# An antibody Fv and a secreted protein, mutation by mutation

Our target was a secreted protein: MKNWLLAVGLLAIGGQALAAAKPCEELKSEIDAKLKAKGVSGYSLEVVDKGAAGSAKVVGTCDGGRKEIVYSRK

The starting antibody Fv, numbered sequentially along each chain, was: VH: QVQLVESGGVVVQPGGSLRLSCAASGFTFSSYWMHWVRQAPGKGLEWVSLISAYGSITHYSDSVKGRFTISRDNSKNSLYLQMNSLRTEDTALYYCAKEDFDDDNLFTPSAWGQGTLVTVSS VL: QSVLTQPPSASGTPGQRVTISCSGSSANIGDFLVNWYQHLPGTAPKLLIYSNDERPSGVPDRFSGSKSGTSASLAISGLQSEDEADYYCAAEDSSYAEVFGGGTKLTVL

Backbone model:
């Protein structure tokens, strides 16, 4: 197993960067950058609790799976 | 209807060069990002490269970076892949694919051609 | 080596339900969207599922997708002989591209 995320047992030594769930604002920023690069405008991205998207499109998952990022057009 | 037709696949020797083409019809070619994806014999799909609608953004897999160049000519509805310094592991069926882009289908290559076969052998 | 891990083969008989698994990481399946492709050799690959569980127009509802954690699954209910094909999972990541699984050859017995 070459990747430490695939290591048997617990997280790699230190646990700091690899144990931390990705902050939702970091993931939202990454998704926003992808949309802007593709020339998309007139949208919003919102962080919601898992399962609270309603009819909005889920485009990301963050905070260890507890939150979702939803996309909608204005 | 969307159609993508790849061409230019032939047998070449290692170290050689080859340019693939993809002719597009049935959609506004200049509005969509395009991809090259390949499949080596007996293997799965491998993403190769992409190009933005106006060509200002390009990306390559690490396996081809520095050797392959993606380009497009929107006036001819055509996508290209220039392949230099070819290796035997570049032997594959090469597909072009159109990325869909709407509220339901973000960032997804959804329409593909039938592929063109490149064989790199001595 | 493919970034996502799929079983190399699966099989079922007509009418059965078959599932195909796809294992990745937080950097792809965990954080981003999963797509599935059906590939009949000699033809173009076909988008089967996008955005984890959405079907393009023309794809029967007996095909369904899901994900949980860093794994995704394609389910085919009411299996038909025409479903014999290669199936690939793919996932977005922080780049503009997709990473693929190694593919699963589905045989309909």
């Amino acid at each position: 197993m070459k990747n430490w995320l695939l290591a048997v047992g617990l997280l790699a030594i230190g646990g700091q960067a690899l144990a931390a769930a990705k902050p939702c604002e970091e993931l939202k920023s990454e998704i926003d950058a992808k949309l802007k690069a593709k020339g998309v405008s007139g949208y919003s991205l919102e962080v919601v609790d898992k399962g609270a998207a309603g009819s909005a499109k889920v485009v990301g998952t963050c905070d260890g799976g507890r939150k979702e990022i939803v996309y909608s057009r204005k | 209807q969307v159609q993508l037709v790849e061409s230019g696949g032939v047998v070449v020797q290692p170290g050689g060069s080859l340019r693939l083409s993809c002719a597009a019809s049935g959609f506004t070619f200049s509005s969509y990002w395009m991809h090259w994806v390949r499949q080596a014999p007996g293997k799965g799909l491998e993403w190769v490269s992409l190009i933005s609608a106006y060509g200002s953004i390009t990306h390559y897999s690490d396996s081809v970076k520095g050797r392959f160049t993606i380009s497009r000519d929107n006036s001819k509805n055509s996508l290209y892949l220039q392949m230099n310094s070819l290796r035997t592991e570049d032997t594959a069926l090469y597909y072009c694919a159109k990325e869909d882009f709407d509220d339901d289908n973000l960032f997804t290559p959804s329409a593909w051609g039938q592929g063109t076969l490149v064989t790199v052998s001595s | 080596q493919s970034v996502l891990t799929q079983p190399p083969s699966a099989s079922g008989t007509p009418g059965q339900r078959v599932t195909i698994s796809c294992s990745g990481s937080s950097a792809n399946i965990g954080d981003f969207l999963v797509n599935w492709y059906q590939h009949l050799p000699g033809t173009a690959p076909k988008l089967l599922i996008y955005s984890n569980d959405e079907r393009p127009s023309g794809v029967p509802d007996r095909f369904s997708g899901s994900k949980s954690g860093t794994s995704a699954s394609l389910a085919i209910s009411g299996l038909q002989s025409e479903d014999e094909a290669d199936y690939y999972c793919a996932a977005e990541d922080s780049s503009y591209a997709e990473v693929f699984g190694g593919g699963t050859k589905l045989t309909v017995l």

All structures and binding changes here were predicted by computer rather than measured at the bench.

## Heavy-chain p.Pro109Leu

We began in CDR-H3, where Pro109 had no lasting contact with the target. As far as predicted binding went, p.Pro109Leu was beneficial, and this variant became the parent sequence. Leucine made no steady contact either, but heavy-chain Leu106 now met target Leu35, and light-chain Glu54 paired with target Lys57. Removing proline's backbone constraint may have let the loop settle differently.

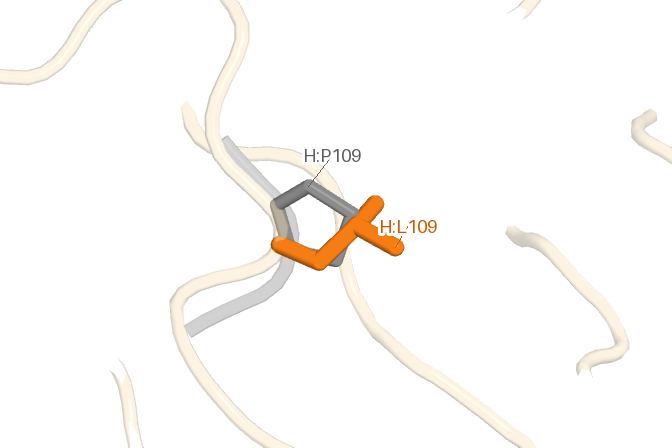
Heavy-chain p.Pro109Leu, with the old side chain gray and the new one orange; target residues, blue in these close-ups, were too distant to draw. Dashes in these pictures mark polar contacts in a single prediction; the text counts only contacts that most of the models share.

## Light-chain p.Tyr96Gly

Tyr96, in CDR-L3, lay against Lys34 and Ala37 of the target's helix. The p.Tyr96Gly variant showed poorer predicted binding and was dropped. Glycine lost both contacts, and neighboring light-chain Ser95 lost its backbone hydrogen bond to target Lys34. A new salt bridge from light-chain Glu92 to target Lys38 apparently could not make up for the missing ring.

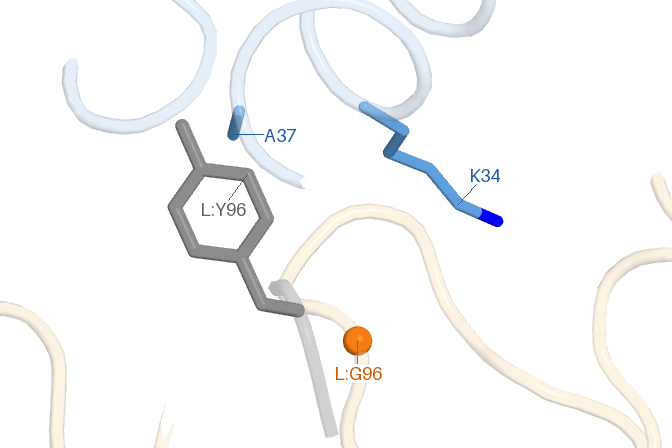
Light-chain p.Tyr96Gly beside target Lys34 and Ala37.

## Heavy-chain p.Phe101His

Back in CDR-H3, Phe101 rested on Val40, in a target loop. The short version for p.Phe101His: likely better binding, so it joined the parent sequence. Histidine kept the same contact, leaving the gain unexplained. Perhaps a smaller, more polar ring suited a spot near target Lys38.

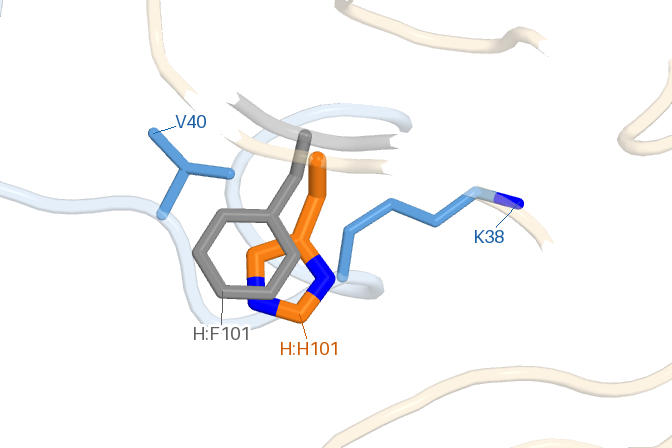
Heavy-chain p.Phe101His with target Lys38 and Val40.

## Light-chain p.Asp31Ala

Asp31, in CDR-L1, formed a salt bridge with target Lys22, touched Leu27 and shared a backbone-to-backbone hydrogen bond with Thr61. With p.Asp31Ala, the binder's modelled hold tightened, and the mutation was kept. Alanine lost the charge but still met all three residues, while light-chain Ser94 gained a hydrogen bond to target Glu30. A methyl group probably suited the leucine better than a carboxylate did.

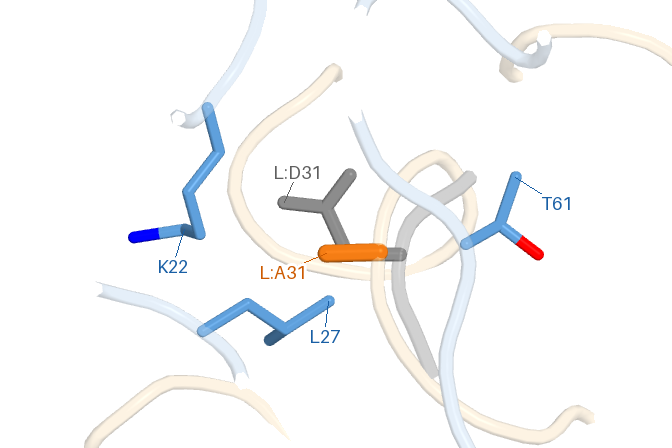
Light-chain p.Asp31Ala among target Lys22, Leu27 and Thr61.

## Light-chain p.Glu92Gln

Glu92, in CDR-L3, made a salt bridge with target Lys34. Engineered into the parent sequence, p.Glu92Gln tightened predicted binding and was carried forward. Glutamine only grazed that lysine, so the contacts offered no explanation. One possibility is that the salt bridge had not repaid the cost of stripping water from the carboxylate.

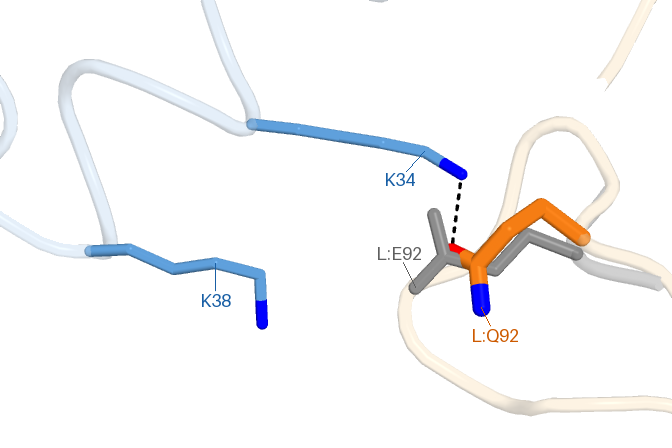
Light-chain p.Glu92Gln near target Lys34 and Lys38.

## Light-chain p.Leu33Gly

Leu33, in CDR-L1, sat against Val59 on a target strand. For predicted binding, p.Leu33Gly was detrimental, and the parent sequence stood. Glycine lost the valine, although light-chain Phe32 reached target Lys34 and light-chain Lys67 hydrogen-bonded to target Thr61. The hydrophobic pairing was presumably worth more than those additions.

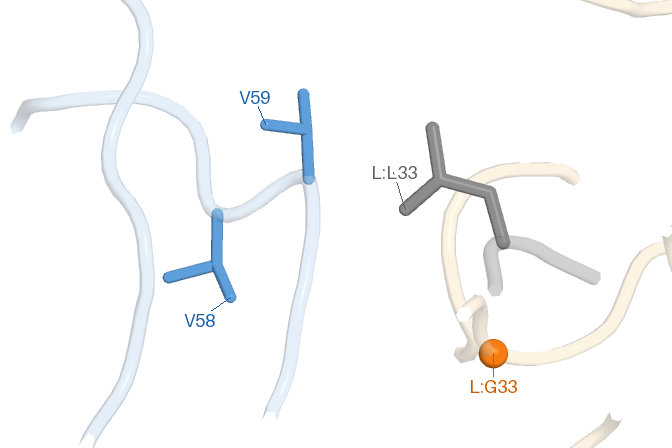
Light-chain p.Leu33Gly opposite target Val58 and Val59.

## Light-chain p.Leu33Arg

The same leucine, lying on target Val59, next became arginine. The p.Leu33Arg variant showed poorer computed binding and was set aside. Arginine still reached the valine, but heavy-chain Asp104 and light-chain Ser51 lost their hydrogen bonds to target Lys57, and heavy-chain Leu106 left target Tyr71. A long, positive side chain near that lysine probably unsettled its partners.

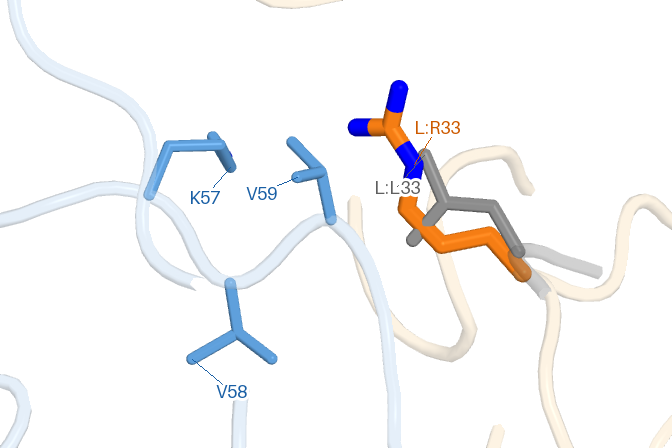
Light-chain p.Leu33Arg with target Lys57, Val58 and Val59.

## Light-chain p.Ser51Lys

Ser51, in CDR-L2, hydrogen-bonded to target Lys57. The short version for p.Ser51Lys: likely much worse binding, so the serine stayed. The new lysine scarcely reached Lys57, and heavy-chain Asp104 also lost its backbone hydrogen bond there. Both added length and like charge plausibly worked against it.

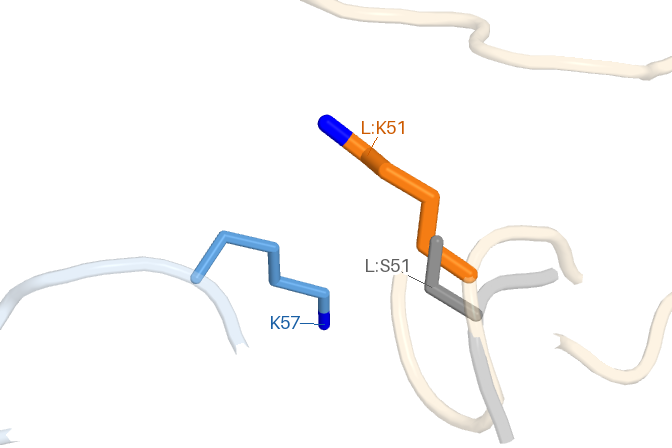
Light-chain p.Ser51Lys facing target Lys57.

## Heavy-chain p.Asp103Val + light-chain p.Ser95Tyr

Here two mutations came together. Heavy-chain Asp103 hydrogen-bonded to target Tyr71 and formed a salt bridge with Arg73; light-chain Ser95 made a backbone hydrogen bond to target Lys34. With this pair, the predicted hold loosened, and neither was kept. Valine touched Tyr71 and Arg73 without polar bonds, tyrosine preserved the backbone bond, and heavy-chain His101 left target Val40. Valine may have offered too little surface to replace those bonds, but we could not separate the two effects.

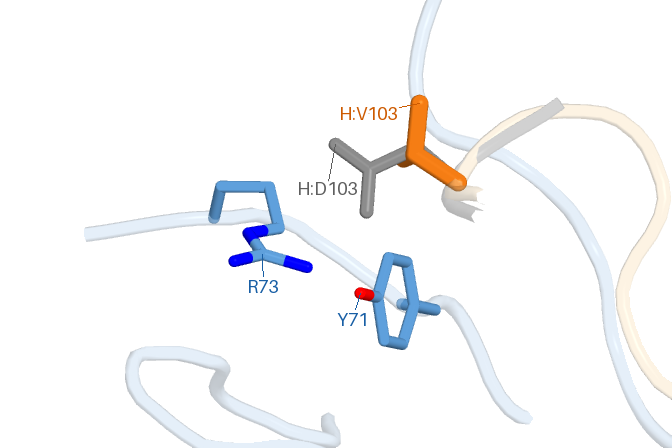
Heavy-chain p.Asp103Val against target Tyr71 and Arg73.

## Light-chain p.Gln92Arg

We returned to CDR-L3, where Gln92 just brushed target Lys34. Introduced into the parent sequence, p.Gln92Arg greatly loosened predicted binding and was discarded. Arginine placed its positive charge close to target Lys38, suggesting repulsion. Of the three residues seen here, neutral glutamine fared best.

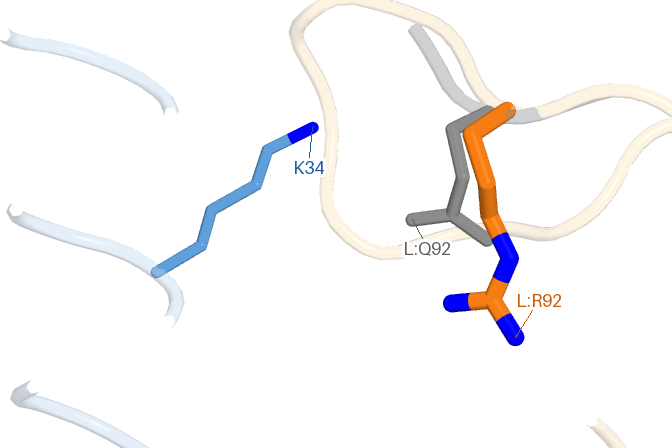
Light-chain p.Gln92Arg near target Lys34.

## Light-chain p.Ser94Tyr + p.Ser95Asp

In the same loop, Ser94 hydrogen-bonded to target Glu30, and Ser95 used its backbone to bond to target Lys34. As far as modelled binding went, the pair was strongly detrimental, and both serines stayed. Tyrosine leaned on target Leu27 instead, while aspartate found no steady partner. Losing both bonds to the helix probably mattered, though neither mutation was tested alone.

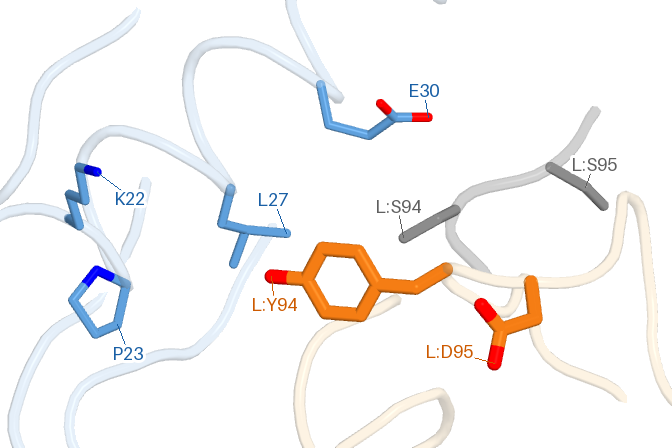
Light-chain p.Ser94Tyr + p.Ser95Asp with target Lys22, Pro23, Leu27 and Glu30.

## Heavy-chain p.Trp33Arg

Trp33, in CDR-H1, covered Ala37 and Lys38 of the target's helix. The p.Trp33Arg variant showed far poorer predicted binding and went no further. Its placement on the target was too uncertain for us to read contacts. Presumably, trading a broad ring for a positive charge beside a lysine removed an anchor.

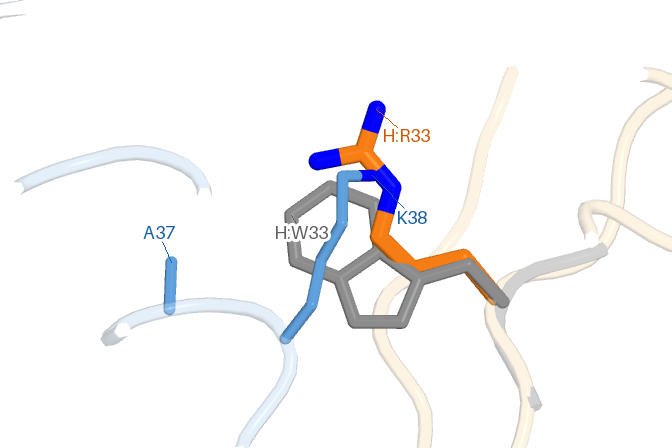
Heavy-chain p.Trp33Arg, laid onto the parent sequence's pose, with target Ala37 and Lys38.

## Heavy-chain p.Asp103Trp + light-chain p.Ser26Asn

Heavy-chain Asp103 still bonded to target Tyr71 and Arg73, while light-chain Ser26, in CDR-L1, hardly touched target Ala20. The short version for this pair: likely better binding, and both entered the parent sequence.

Tryptophan spread across target Tyr43, Tyr71, Ser72 and Arg73, with a backbone hydrogen bond to Tyr71. Asparagine lay along target Ala19, Ala20 and Ala21, hydrogen-bonding to the backbone of Ala19. Heavy-chain His101 moved from target Val40 to Lys38, bonding to its backbone, and heavy-chain Asp104 gained a salt bridge with target Lys57. Wider coverage probably helped, but neither mutation could claim the credit alone.

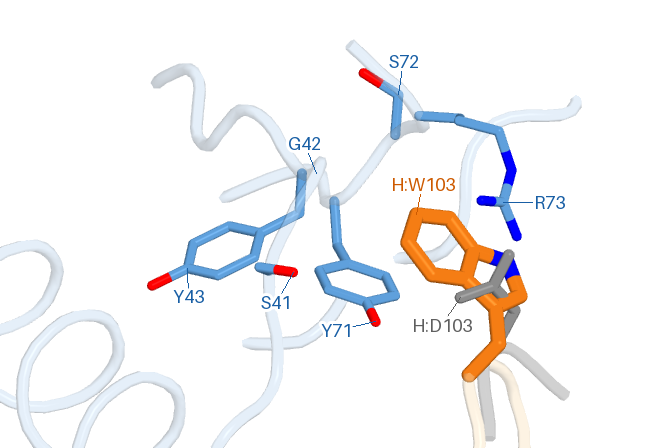
Heavy-chain p.Asp103Trp with target Tyr43, Tyr71, Ser72 and Arg73.

## Light-chain p.Gly30Tyr

Gly30, in CDR-L1, made only glancing contact with target Thr61. With p.Gly30Tyr, the computed hold loosened, so glycine remained. Tyrosine touched target Thr61 and Gly64 and hydrogen-bonded to the backbones of Gly64 and Gly65. However, light-chain Asn26 lost target Ala19, and heavy-chain Trp103 lost its backbone bond to target Tyr71. Fitting the ring may have shifted the binder away from better contacts.

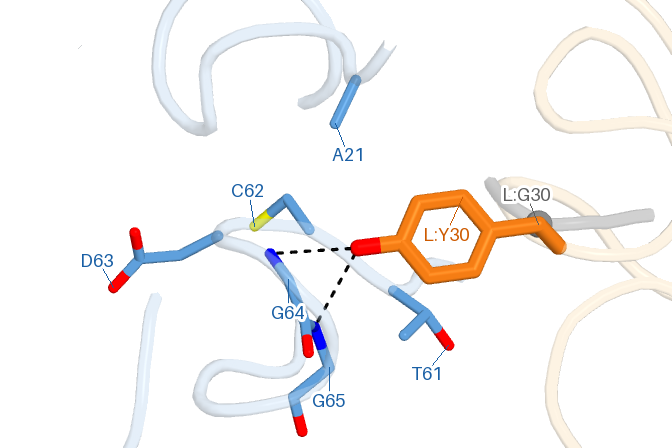
Light-chain p.Gly30Tyr beside Ala21 and the Thr61 to Gly65 stretch of the target.

## Heavy-chain p.Phe107Ile

Phe107, in CDR-H3, nestled against target Lys34, Leu35 and Lys38. Built into the parent sequence, p.Phe107Ile loosened predicted binding and was left out. Isoleucine kept no steady contact, heavy-chain Glu99 and His101 each lost an interaction with target Lys38, and heavy-chain Trp103 left target Tyr43. Being hydrophobic was apparently not enough without the ring's reach.

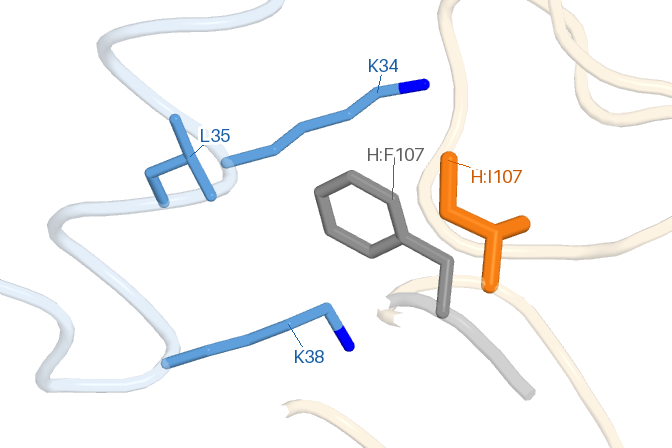
Heavy-chain p.Phe107Ile by target Lys34, Leu35 and Lys38.

## Light-chain p.Leu33Phe

We came back to Leu33 and its contact with target Val59. For predicted binding, p.Leu33Phe was strongly detrimental, and leucine stayed. Phenylalanine touched target Lys57, Val59 and Tyr71, and new contacts appeared elsewhere. Yet heavy-chain Asp104 lost both bonds to Lys57, and heavy-chain His101 lost its bond to target Lys38. Taken with glycine and arginine, this suggested a site needing hydrophobic contact without crowding Lys57.

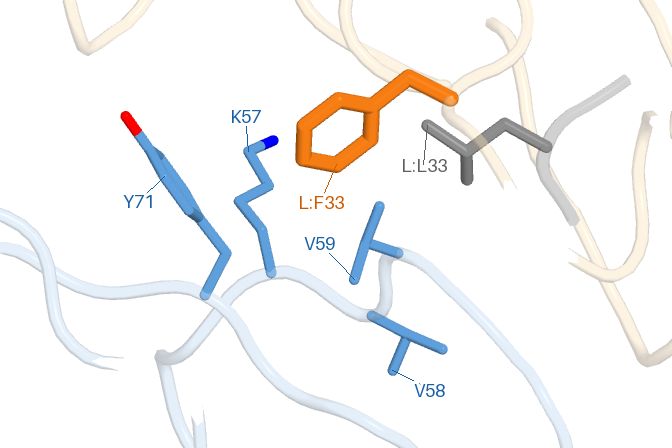
Light-chain p.Leu33Phe among target Lys57, Val58, Val59 and Tyr71.

## Heavy-chain p.Glu99Trp

Glu99, in CDR-H3, lay against target Lys38 and formed a salt bridge with it. The p.Glu99Trp variant showed much poorer modelled binding and was dropped. No reliable arrangement of the complex emerged. Lost charge pairing, added bulk or both could have been responsible.

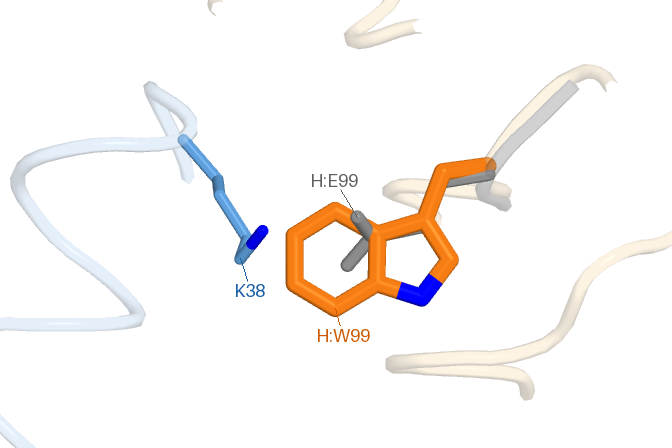
Heavy-chain p.Glu99Trp, laid onto the parent sequence's pose, with target Lys38.

## Light-chain p.Ala27Glu + p.Ala31Leu

In CDR-L1, Ala27 skimmed target Ala19, while Ala31 touched target Lys22 and Leu27 and bonded to the backbone of Thr61. The short version for this pair: likely worse binding, leaving the parent sequence unchanged. Glutamate found no steady partner, and leucine kept alanine's contacts. Farther away, heavy-chain Trp103 lost target Tyr43 and its backbone bond to Tyr71, and heavy-chain Asp104 lost its salt bridge. Either larger side chain might have nudged the binder.

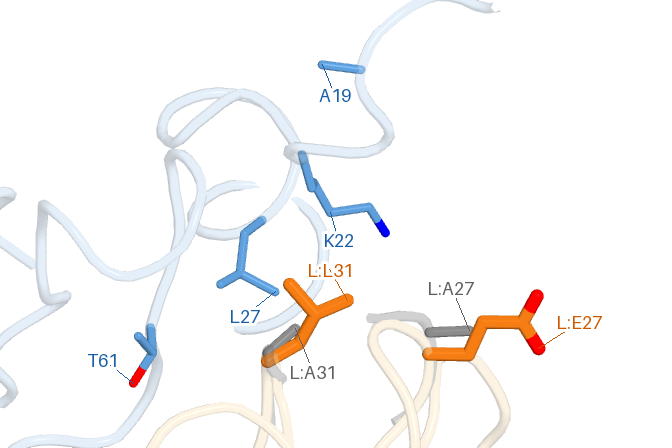
Light-chain p.Ala27Glu + p.Ala31Leu with target Ala19, Lys22, Leu27 and Thr61.

## What this target wanted

The best design carried heavy-chain p.Pro109Leu + p.Phe101His + p.Asp103Trp and light-chain p.Asp31Ala + p.Glu92Gln + p.Ser26Asn. It was predicted to bind far better than the start, with a confidently modelled interface.

Its sequence was: VH: QVQLVESGGVVVQPGGSLRLSCAASGFTFSSYWMHWVRQAPGKGLEWVSLISAYGSITHYSDSVKGRFTISRDNSKNSLYLQMNSLRTEDTALYYCAKEDHDWDNLFTLSAWGQGTLVTVSS VL: QSVLTQPPSASGTPGQRVTISCSGSNANIGAFLVNWYQHLPGTAPKLLIYSNDERPSGVPDRFSGSKSGTSASLAISGLQSEDEADYYCAAQDSSYAEVFGGGTKLTVL

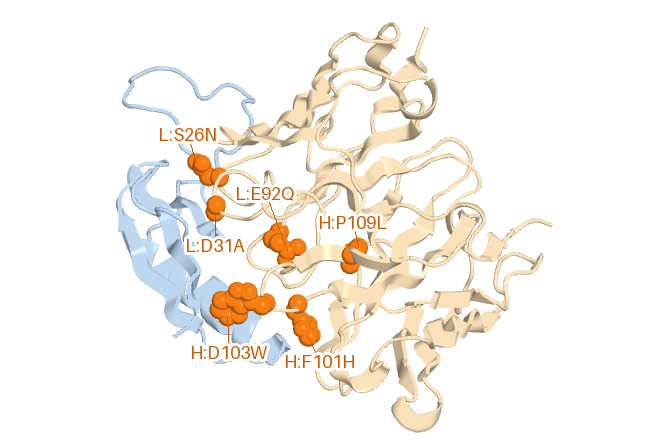
The final complex, with the target pale blue, the binder pale orange and side chains differing from the start as orange spheres.

Against the target's helix, from Lys34 to Lys38, the predictions favored aromatic rings at heavy-chain 33 and 107 and light-chain 96. They also favored glutamate at heavy-chain 99, histidine at heavy-chain 101, neutral glutamine at light-chain 92 and small serines at light-chain 94 and 95. Just off the interface, leucine outdid proline at heavy-chain 109.

On the target's strands, they favored leucine at light-chain 33 against Val59, with Lys57 held by light-chain Ser51 and Glu54 and heavy-chain Asp104. Near target Lys22, Leu27 and Thr61, they preferred small residues at light-chain 30 and 31. Heavy-chain Trp103 over target Tyr71 and Arg73, and light-chain Asn26 along the target's alanine stretch, were favored as a pair.

Above all, the predictions argued against positive charges near target Lys38 and Lys57, against removing the rings on the helix, and against bulk that gained local contacts at the expense of existing hydrogen bonds.